The target is 2-iminobutanoate/2-iminopropanoate deaminase.

Target sequence: MRKVFIVERKSIQTTKAPAAIGPYSQAIVAGSFVFVSGQMGLKPDGEMAGSSVEEQAAQALKNLKAILEEAGSSLTNVVKTTVFLADMQDFAVVNATYAQSFPGEPPARSAVQVARLPKDAKVEIEAIAKLEV

Starting nanobody, numbered sequentially along the chain: QVQLVESGGGSAQPGGSLRLSCAVSGSISSIDVLGWFRQAPGKQRELVARINRWLDSTNYADSVKGRFTISRDNGWNTVYLQSNSLKPEDSAVYYCNVQTYDEPIWESYNYWGQGTQVTVSS

This is the structural model for those sequences.
């Protein structure tokens, strides 16, 4: 039986994901949950992974994975995502890439088109996950 | 119009130390991240260490934790990398990196120096 450890609030940082550029954390652990900042298709060095929405979605999901693992969680522990799109016509392509990260029972999701994303990104994905037991 | 000039590279023996410096100059309204990356021949450029202004925090690659220390001056005009207990696998070109975000014009910038060679003999 694992001993329960209550963490009030903890900031998460990993070098395997892009730096926070501004007044935010890559993720916050609070209680039993991890709240991950929206991830774009940036690589850890701050450069965009590619120009296509498919490349950007794949990189965004890779960043989410790295941040969650640093926090003591995983993609399989994600309970909610929000997908921000620059163009809703990209939804089918993003959805195909997204599905590869959530085999089995996928998390709850919102998907919306926005007026503009930072760095003119085509997609941004945020996540809420539970900590691993 | 931002210039990054690295210095302090050179040759070292295993177990030795080098202190890298990066002078940051030009018209910078805000610096959000200062960092060091490195690239060995035939390898991808990798993050070594960074300082985040907003979190007032440092972050290190696992391969350098406990051996390397990143720091900066109070004016954010110079970033340092104190590289101790050097190993042959630390041999690479080291690049200074500055990341900024200018909220009034909604632009972000990713600046790189030209690099400084670090060579650790085997």
């Amino acid at each position: 039986m694992r001993k329960v450890f209550i963490v009030e609030r903890k900031s998460i940082q990993t070098t395997k994901a892009p730096a926070a550029i501004g007044p935010y954390s890559q993720a916050i652990v609070a209680g039993s949950f991890v709240f991950v900042s929206g991830q774009m298709g940036l690589k850890p060095d701050g450069e965009m992974a590619g120009s296509s929405v498919e490349e950007q979605a794949a990189q965004a999901l890779k960043n989410l994975k790295a941040i969650l693992e640093e926090a003591g969680s995983s993609l399989t522990n994600v309970v909610k995502t929000t997908v921000f799109l620059a163009d809703m016509q990209d939804f089918a392509v993003v959805n195909a890439t997204y599905a590869q990260s959530f085999p089995g029972e996928p998390p709850a999701r919102s998907a919306v088109q926005v007026a503009r994303l930072p760095k003119d990104a085509k997609v941004e994905i945020e996540a809420i996950a539970k900590l691993e037991v | 119009q931002v210039q990054l000039v690295e210095s302090g590279g050179g040759s070292a023996q295993p177990g030795g130390s080098l202190r890298l410096s990066c002078a940051v100059s030009g018209s910078i309204s805000s610096i959000d991240v200062l960092g060091w990356f490195r690239q060995a021949p035939g390898k991808q450029r990798e993050l070594v260490a960074r300082i985040n202004r907003w979190l007032d925090s440092t972050n290190y690659a696992d391969s350098v934790k406990g051996r390397f220390t990143i720091s900066r001056d109070n004016g954010w005009n110079t970033v340092y990398l104190q590289s101790n207990s050097l190993k042959p696998e630390d041999s690479a070109v080291y690049y200074c990196n500055v990341q900024t975000y200018d909220e009034p014009i909604w632009e972000s910038y990713n600046y790189w120096g030209q690099g400084t060679q670090v060579t650790v003999s085997s």

All structures and effects on binding described here are a model's predictions, and none was measured.

The first candidate carried Tyr101Met/Ser108Arg in the nanobody's CDR3, and it ranked about the same as the starting design. Met101 lay against target Ile21, as the tyrosine had. Ser108 had hydrogen-bonded to target Lys119, whereas Arg108 bonded to that residue through its own backbone, reached the backbone of target Ala19 and packed against target Ile21 and Leu42. The added contacts brought no net advantage, and the starting design remained the current lead.

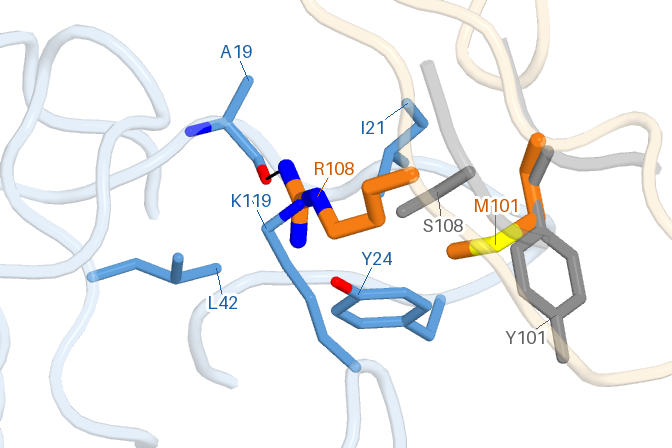
Tyr101Met/Ser108Arg near target Ala19, Ile21, Leu42 and Lys119, with old side chains in gray, new ones in orange and target residues in blue. Throughout, dashed lines are the polar contacts of just the one model drawn; only those that persist from model to model count as bonds in the text.

Arg50Tyr/Tyr101Phe, spanning CDR2 and CDR3, ranked worse. Arg50 had donated hydrogen bonds to the backbone of target Thr14 and Ala17 and rested on target Ala19, while Tyr101 had met target Ile21. The model could not place this candidate reliably, so it remained unclear whether the stiff ring at 50 or the missing hydroxyl at 101 was responsible.

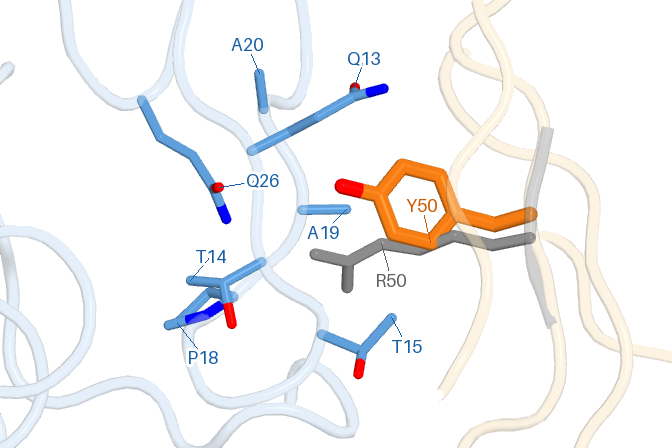
Arg50Tyr beside target Thr14, Thr15, Ala19 and their neighbors.

The single CDR2 replacement Leu55Asn lowered the predicted affinity. Leucine had packed against target Gln13, and with asparagine no dependable binding arrangement emerged. The two side chains are similar in size, which suggested that this position benefited from a nonpolar surface, even beside a polar target residue.

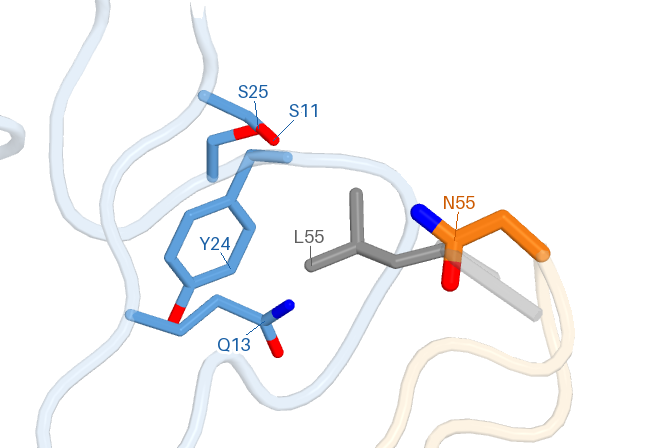
Leu55Asn with target Ser11, Gln13, Tyr24 and Ser25.

The calculation disfavored Thr58Ser/Asn59Tyr, also in CDR2. Thr58 had only grazed target Gln13, but Asn59 had lain against target Gln13 and Thr15 and hydrogen-bonded to the latter's backbone. Exchanging that compact amide for a bulky ring was a plausible cause, although the replacements were not separated and the new complex was too uncertain to interpret.

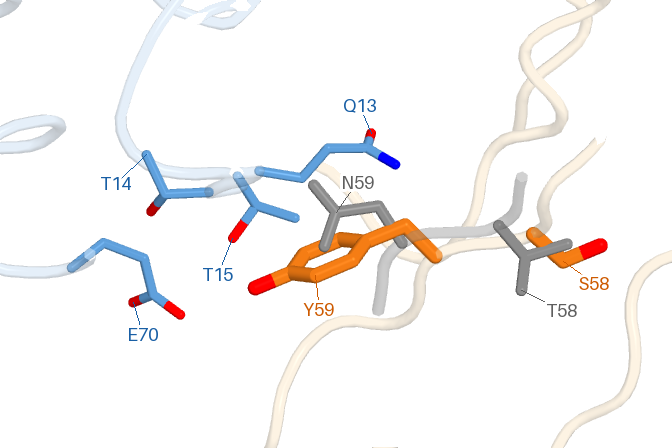
Thr58Ser/Asn59Tyr near target Gln13, Thr14 and Thr15.

Asp32Asn/Ser57Ile, in CDR1 and CDR2, ranked below the current lead. Asp32 had packed against target Ile21, and Ser57 had formed a hydrogen bond with target Gln13, which an isoleucine side chain cannot do. That loss or the removal of the charge at 32 could have mattered, but no trustworthy pose was available to distinguish them.

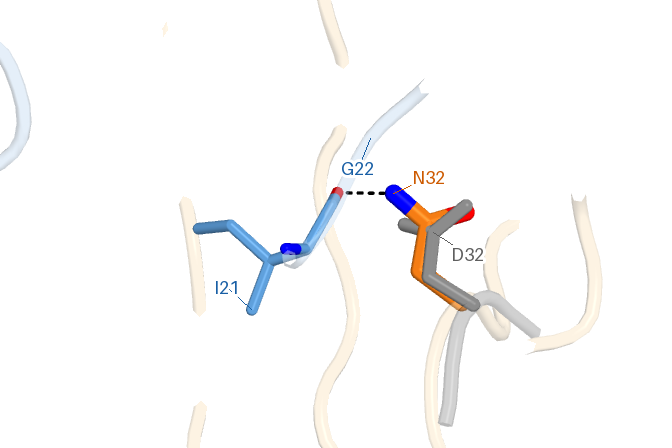
Asp32Asn next to target Ile21 and Gly22.

With Trp54Arg/Leu55Pro in CDR2, the predicted affinity was higher. Trp54 had covered target Gly22 and Pro23, whereas Arg54 packed only against Gly22, and Pro55 merely brushed target Ser11 and Gln13. The surrounding contacts shifted as well. Binder Asp32 gained a hydrogen bond to the backbone of target Gly22, binder Val33 moved from target Ala19 to Ile21, and binder Asn52 exchanged its bond to the backbone of target Ala20 for one to Gln13. Binder Asn59 lost its bond to the backbone of target Thr15. The benefit may have come from this reseating of the loops, and could not be assigned to either replacement alone. This candidate became the current lead.

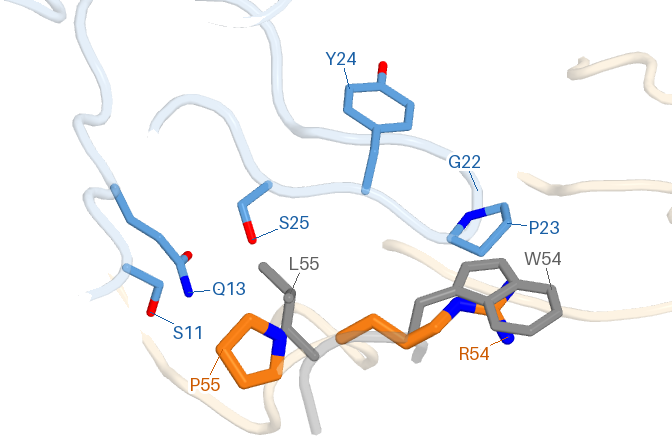
Trp54Arg/Leu55Pro alongside target Ser11, Gln13 and Gly22 through Ser25.

Arg54Ala/Asn110His, in CDR2 and CDR3, was expected to hurt binding. Ala54 made no lasting contact, where arginine had reached target Gly22. His110 kept the hydrogen bond to the backbone of target Asp45 and packed against Asp45 and Gly46, but lacked the asparagine's bond to target Glu47. Binder Trp112 also lost its bond to Glu47, and binder Val33 left target Ile21. With losses in separate patches, either replacement could have been at fault.

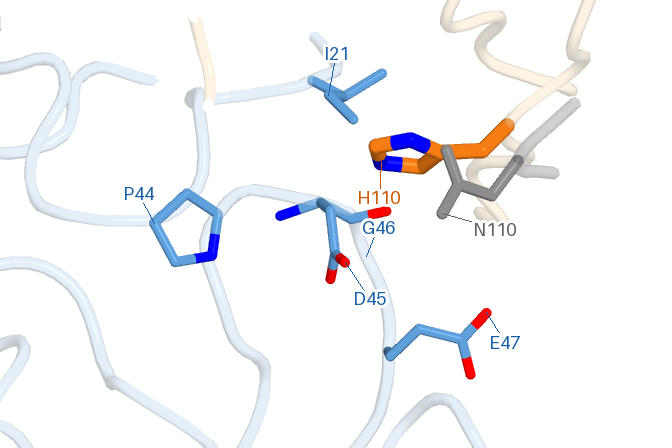
Asn110His with target Ile21 and Pro44 through Glu47.

Arg50Met/Trp106Gly, again in CDR2 and CDR3, ranked better. Met50 gave up the arginine's hydrogen bonds to the backbone of target Thr14 and Ala17 and settled against target Thr15, while binder Asn52 lost its bond to target Gln13. Neither tryptophan nor glycine at 106 touched the target consistently. The contacts therefore did not explain the gain. Methionine may have avoided the cost of burying a charge, or glycine may have let CDR3 relax. Both replacements were carried into the new lead.

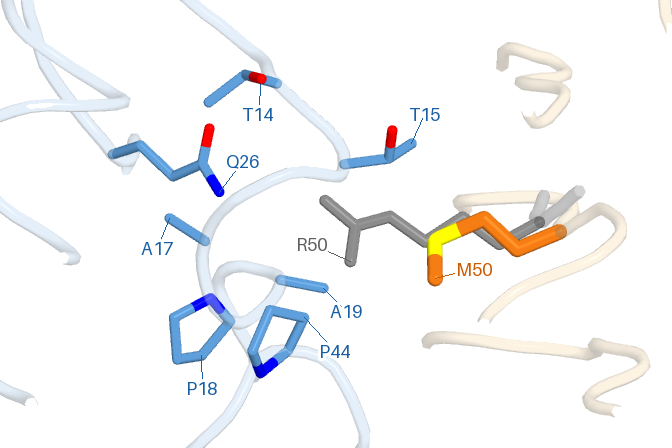
Arg50Met among target Thr14, Thr15, Ala17, Ala19 and nearby residues.

Ser57Thr in CDR2 left the ranking essentially unchanged. Threonine retained a hydroxyl and with it the hydrogen bond to target Gln13, so there appeared to be room for the extra methyl group. Binder Arg54 lost its packing and backbone hydrogen bond at target Gly22 without an evident net penalty. The current lead kept its serine.

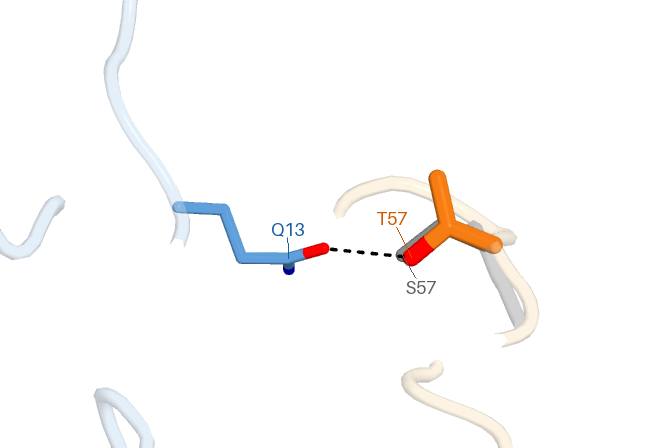
Ser57Thr beside target Gln13.

Asn59Ser/Tyr101Ser, in CDR2 and CDR3, ranked far lower. Ser59 preserved a hydrogen bond to target Gln13 but no longer packed against Thr15. In the current lead, Tyr101 had extended across target Ile21, Gly22 and Pro23, whereas serine reached only Ile21. Binder Asp32 and Arg54 both lost their hold on target Gly22, although binder Asn52 regained its bond to target Gln13. The ring may have helped organize the contacts around Gly22, but a contribution from position 59 could not be excluded.

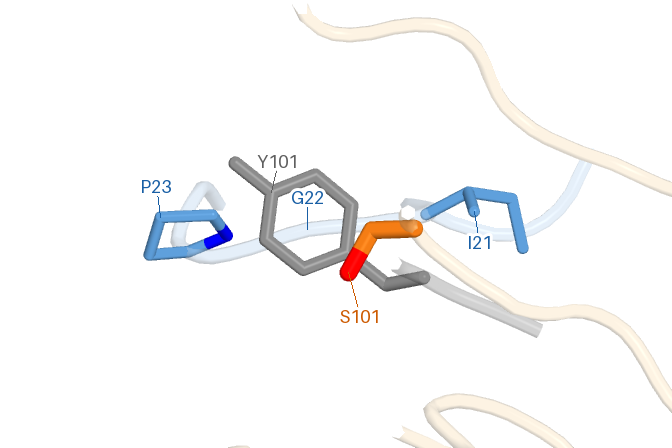
Tyr101Ser facing target Ile21, Gly22 and Pro23.

Pro55Phe in CDR2 was favored by the calculation. Proline had made only glancing contact with target Gln13, while phenylalanine packed against both Gln13 and Ser25, and the adjacent binder Arg54 gained contact with target Pro23. A broad nonpolar ring probably covered surface that proline could not reach, in keeping with the earlier preference for leucine over asparagine. Here a single replacement accounted for the improvement, and the candidate became the current lead.

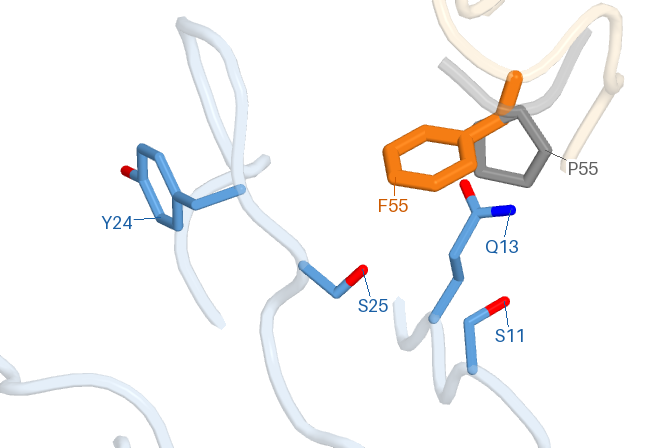
Pro55Phe near target Ser11, Gln13, Tyr24 and Ser25.

Predicted affinity was much lower with Tyr101His in CDR3. Histidine touched only target Gly22, where tyrosine had spanned Ile21 through Pro23, and binder Ser108 lost a hydrogen bond to target Lys119. The smaller, more polar ring seemed a poor partner for this nonpolar stretch. Methionine had been tolerated earlier, but alongside Arg108 and in a design where position 101 met only target Ile21.

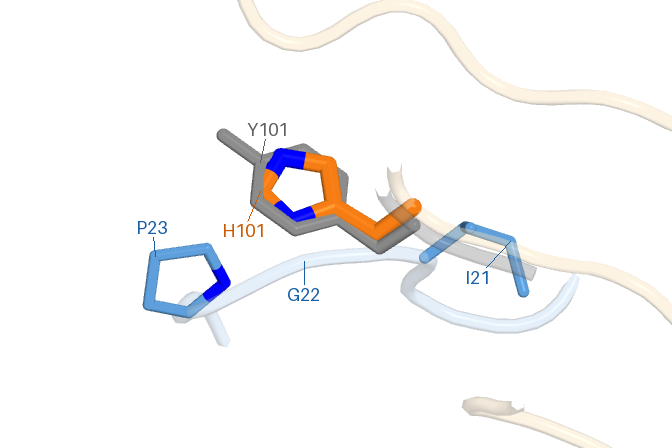
Tyr101His against the target segment Ile21, Gly22 and Pro23.

The CDR3 replacement Ser108Ala made no appreciable difference to the ranking. Alanine lost the side-chain hydrogen bond to target Lys119 but kept both the bond made through its own backbone and the packing against target Ile21. The hydroxyl thus appeared dispensable, which also suggested that the preceding candidate had suffered mainly from poorer packing at 101. The current lead was retained.

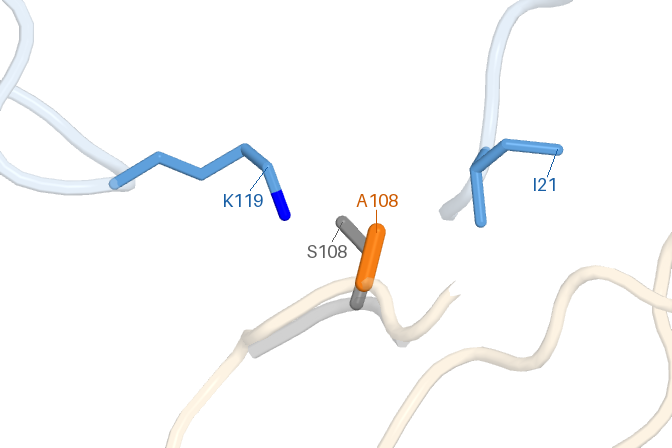
Ser108Ala with target Ile21 and Lys119.

Phe55Asn/Ser57Gly in CDR2 was strongly disfavored. Neither new residue kept a steady contact with the target, so the ring's packing against target Gln13 and Ser25 disappeared along with the serine's hydrogen bond to Gln13. Binder Arg54 also stopped packing against target Gly22, and binder Ser108 lost a bond to target Lys119. The result agreed with the earlier cost of asparagine at 55, though glycine could have added to it by loosening the loop.

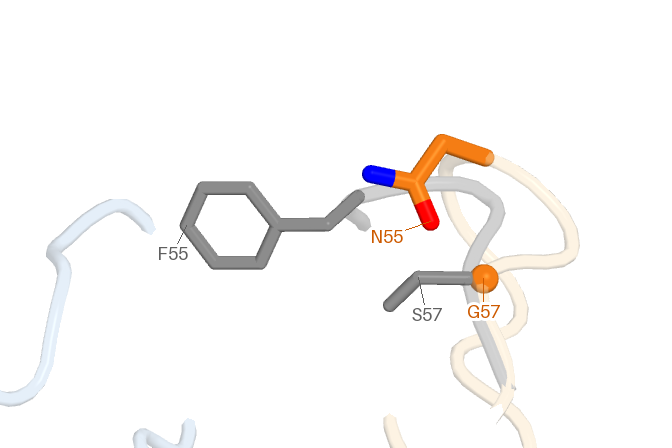
Phe55Asn/Ser57Gly, with the previous binder superimposed on the new pose and no target residues drawn.

Asp32Leu/Ser57Leu, in CDR1 and CDR2, ranked far worse. Asp32 had packed against target Ile21 and hydrogen-bonded to the backbone of Gly22, and Ser57 had bonded to target Gln13. Leucine side chains could supply neither hydrogen bond, a likely reason for the decline, but the model found no reliable complex in which to examine the two sites.

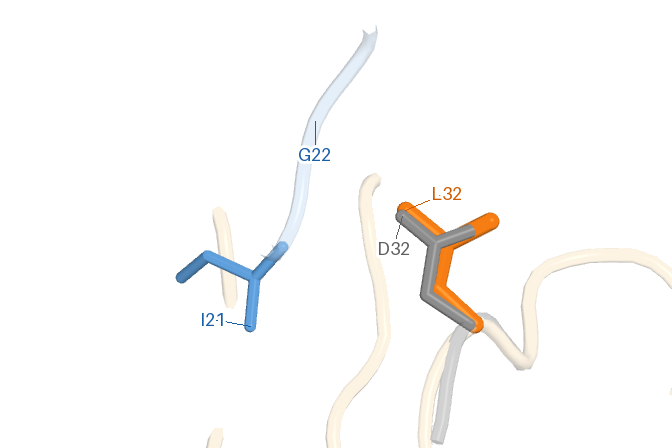
Asp32Leu beside target Ile21 and Gly22.

The CDR2 pair Arg54His/Asn59Tyr was expected to hurt binding severely. Arg54 had bonded to the backbone of target Gly22 and lain along Gly22 and Pro23, while Asn59 had rested on target Thr15. The candidate's placement was uncertain. Histidine may have lacked the arginine's reach, and tyrosine at 59 had again accompanied a decline, though it was never tried alone.

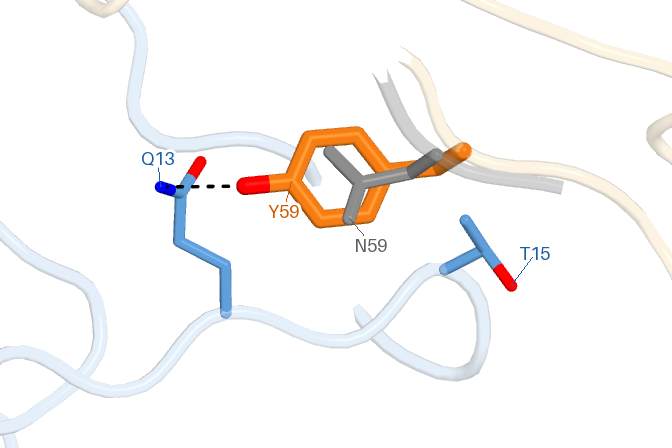
Asn59Tyr near target Gln13 and Thr15.

Asp32Gly/Tyr101Gly, in CDR1 and CDR3, ranked lower than the current lead. Both glycines only skimmed target Ile21, giving up the aspartate's bond to target Gly22 and the tyrosine's cover of Ile21 through Pro23. Binder Arg54 no longer packed against target Gly22, and binder Phe55 left target Gln13 and Ser25. New hydrogen bonds formed from binder Asn52 to the backbone of target Ala20 and from binder Gln99 to that of target Pro44 and Asp45. These may explain why the penalty was milder than for Tyr101His. The current lead stood.

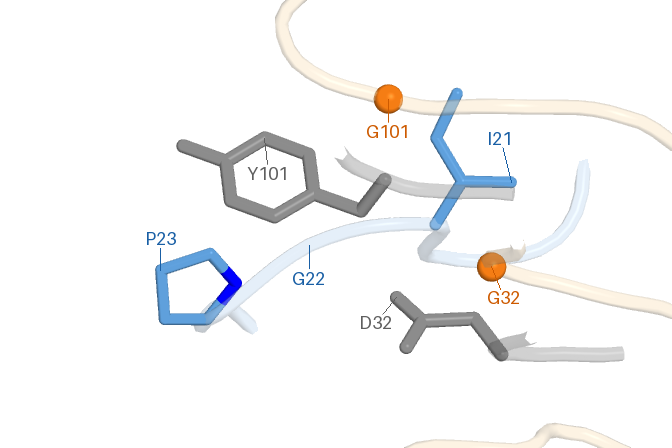
Asp32Gly/Tyr101Gly with target Ile21, Gly22 and Pro23.

The best design overall was the candidate that introduced Phe55. It differed from the start by Arg50Met/Trp54Arg/Leu55Phe/Trp106Gly, ranked far higher than the start, and had a confidently predicted interface.

Final sequence: QVQLVESGGGSAQPGGSLRLSCAVSGSISSIDVLGWFRQAPGKQRELVAMINRRFDSTNYADSVKGRFTISRDNGWNTVYLQSNSLKPEDSAVYYCNVQTYDEPIGESYNYWGQGTQVTVSS

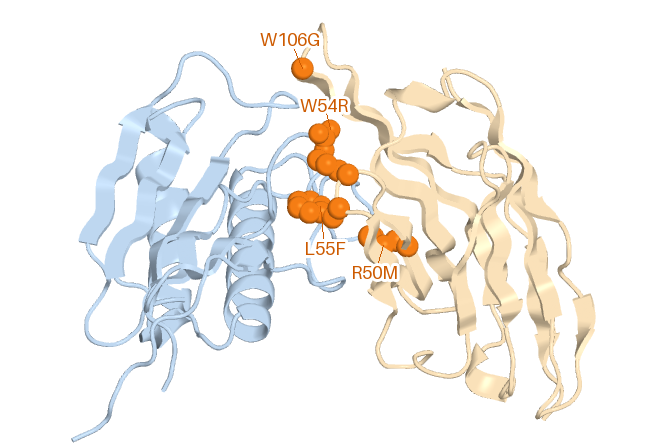
The whole final complex, with the target in pale blue, the binder in pale orange and the side chains that differ from the start as orange spheres.

The predictions favored a binder that enclosed the target loop from Ile21 to Pro23. Tyrosine at binder position 101 covered this stretch, with binder Val33, Gln99 and Ser108 adding contacts to Ile21, and binder Asp32 and Arg54 hydrogen-bonding to the Gly22 backbone. Around target Gln13 and Ser25, the calculation preferred a large nonpolar ring at binder position 55 and accepted either serine or threonine as the hydrogen-bonding residue at 57. Binder Met50 packed against target Ala19 in the final model, and binder Asn59 and Leu47 met target Thr15. Methionine at 50 was favored only as a pair with glycine at 106.

A more polar patch completed the predicted interface. Binder Arg45 formed a salt bridge with target Asp45, binder Phe37 packed against target Pro44 and Asp45, and binder Asn110 and Trp112 engaged target Asp45 and Glu47. Elsewhere, binder Asp62 paired with target Lys16. The framework residues among these were never varied, so their individual worth remained untested.

The clearest replacements to avoid, according to the predictions, were histidine at binder position 101 and asparagine at 55, each disfavored on its own. Combined replacements also argued, less directly, against serine or glycine at 101, losing the aspartate at 32 or the hydroxyl at 57, shortening Arg54, and placing tyrosine at 50 or 59 or histidine at 110. Position 108 was more forgiving, as alanine preserved its packing and backbone hydrogen bond with no appreciable change in predicted affinity.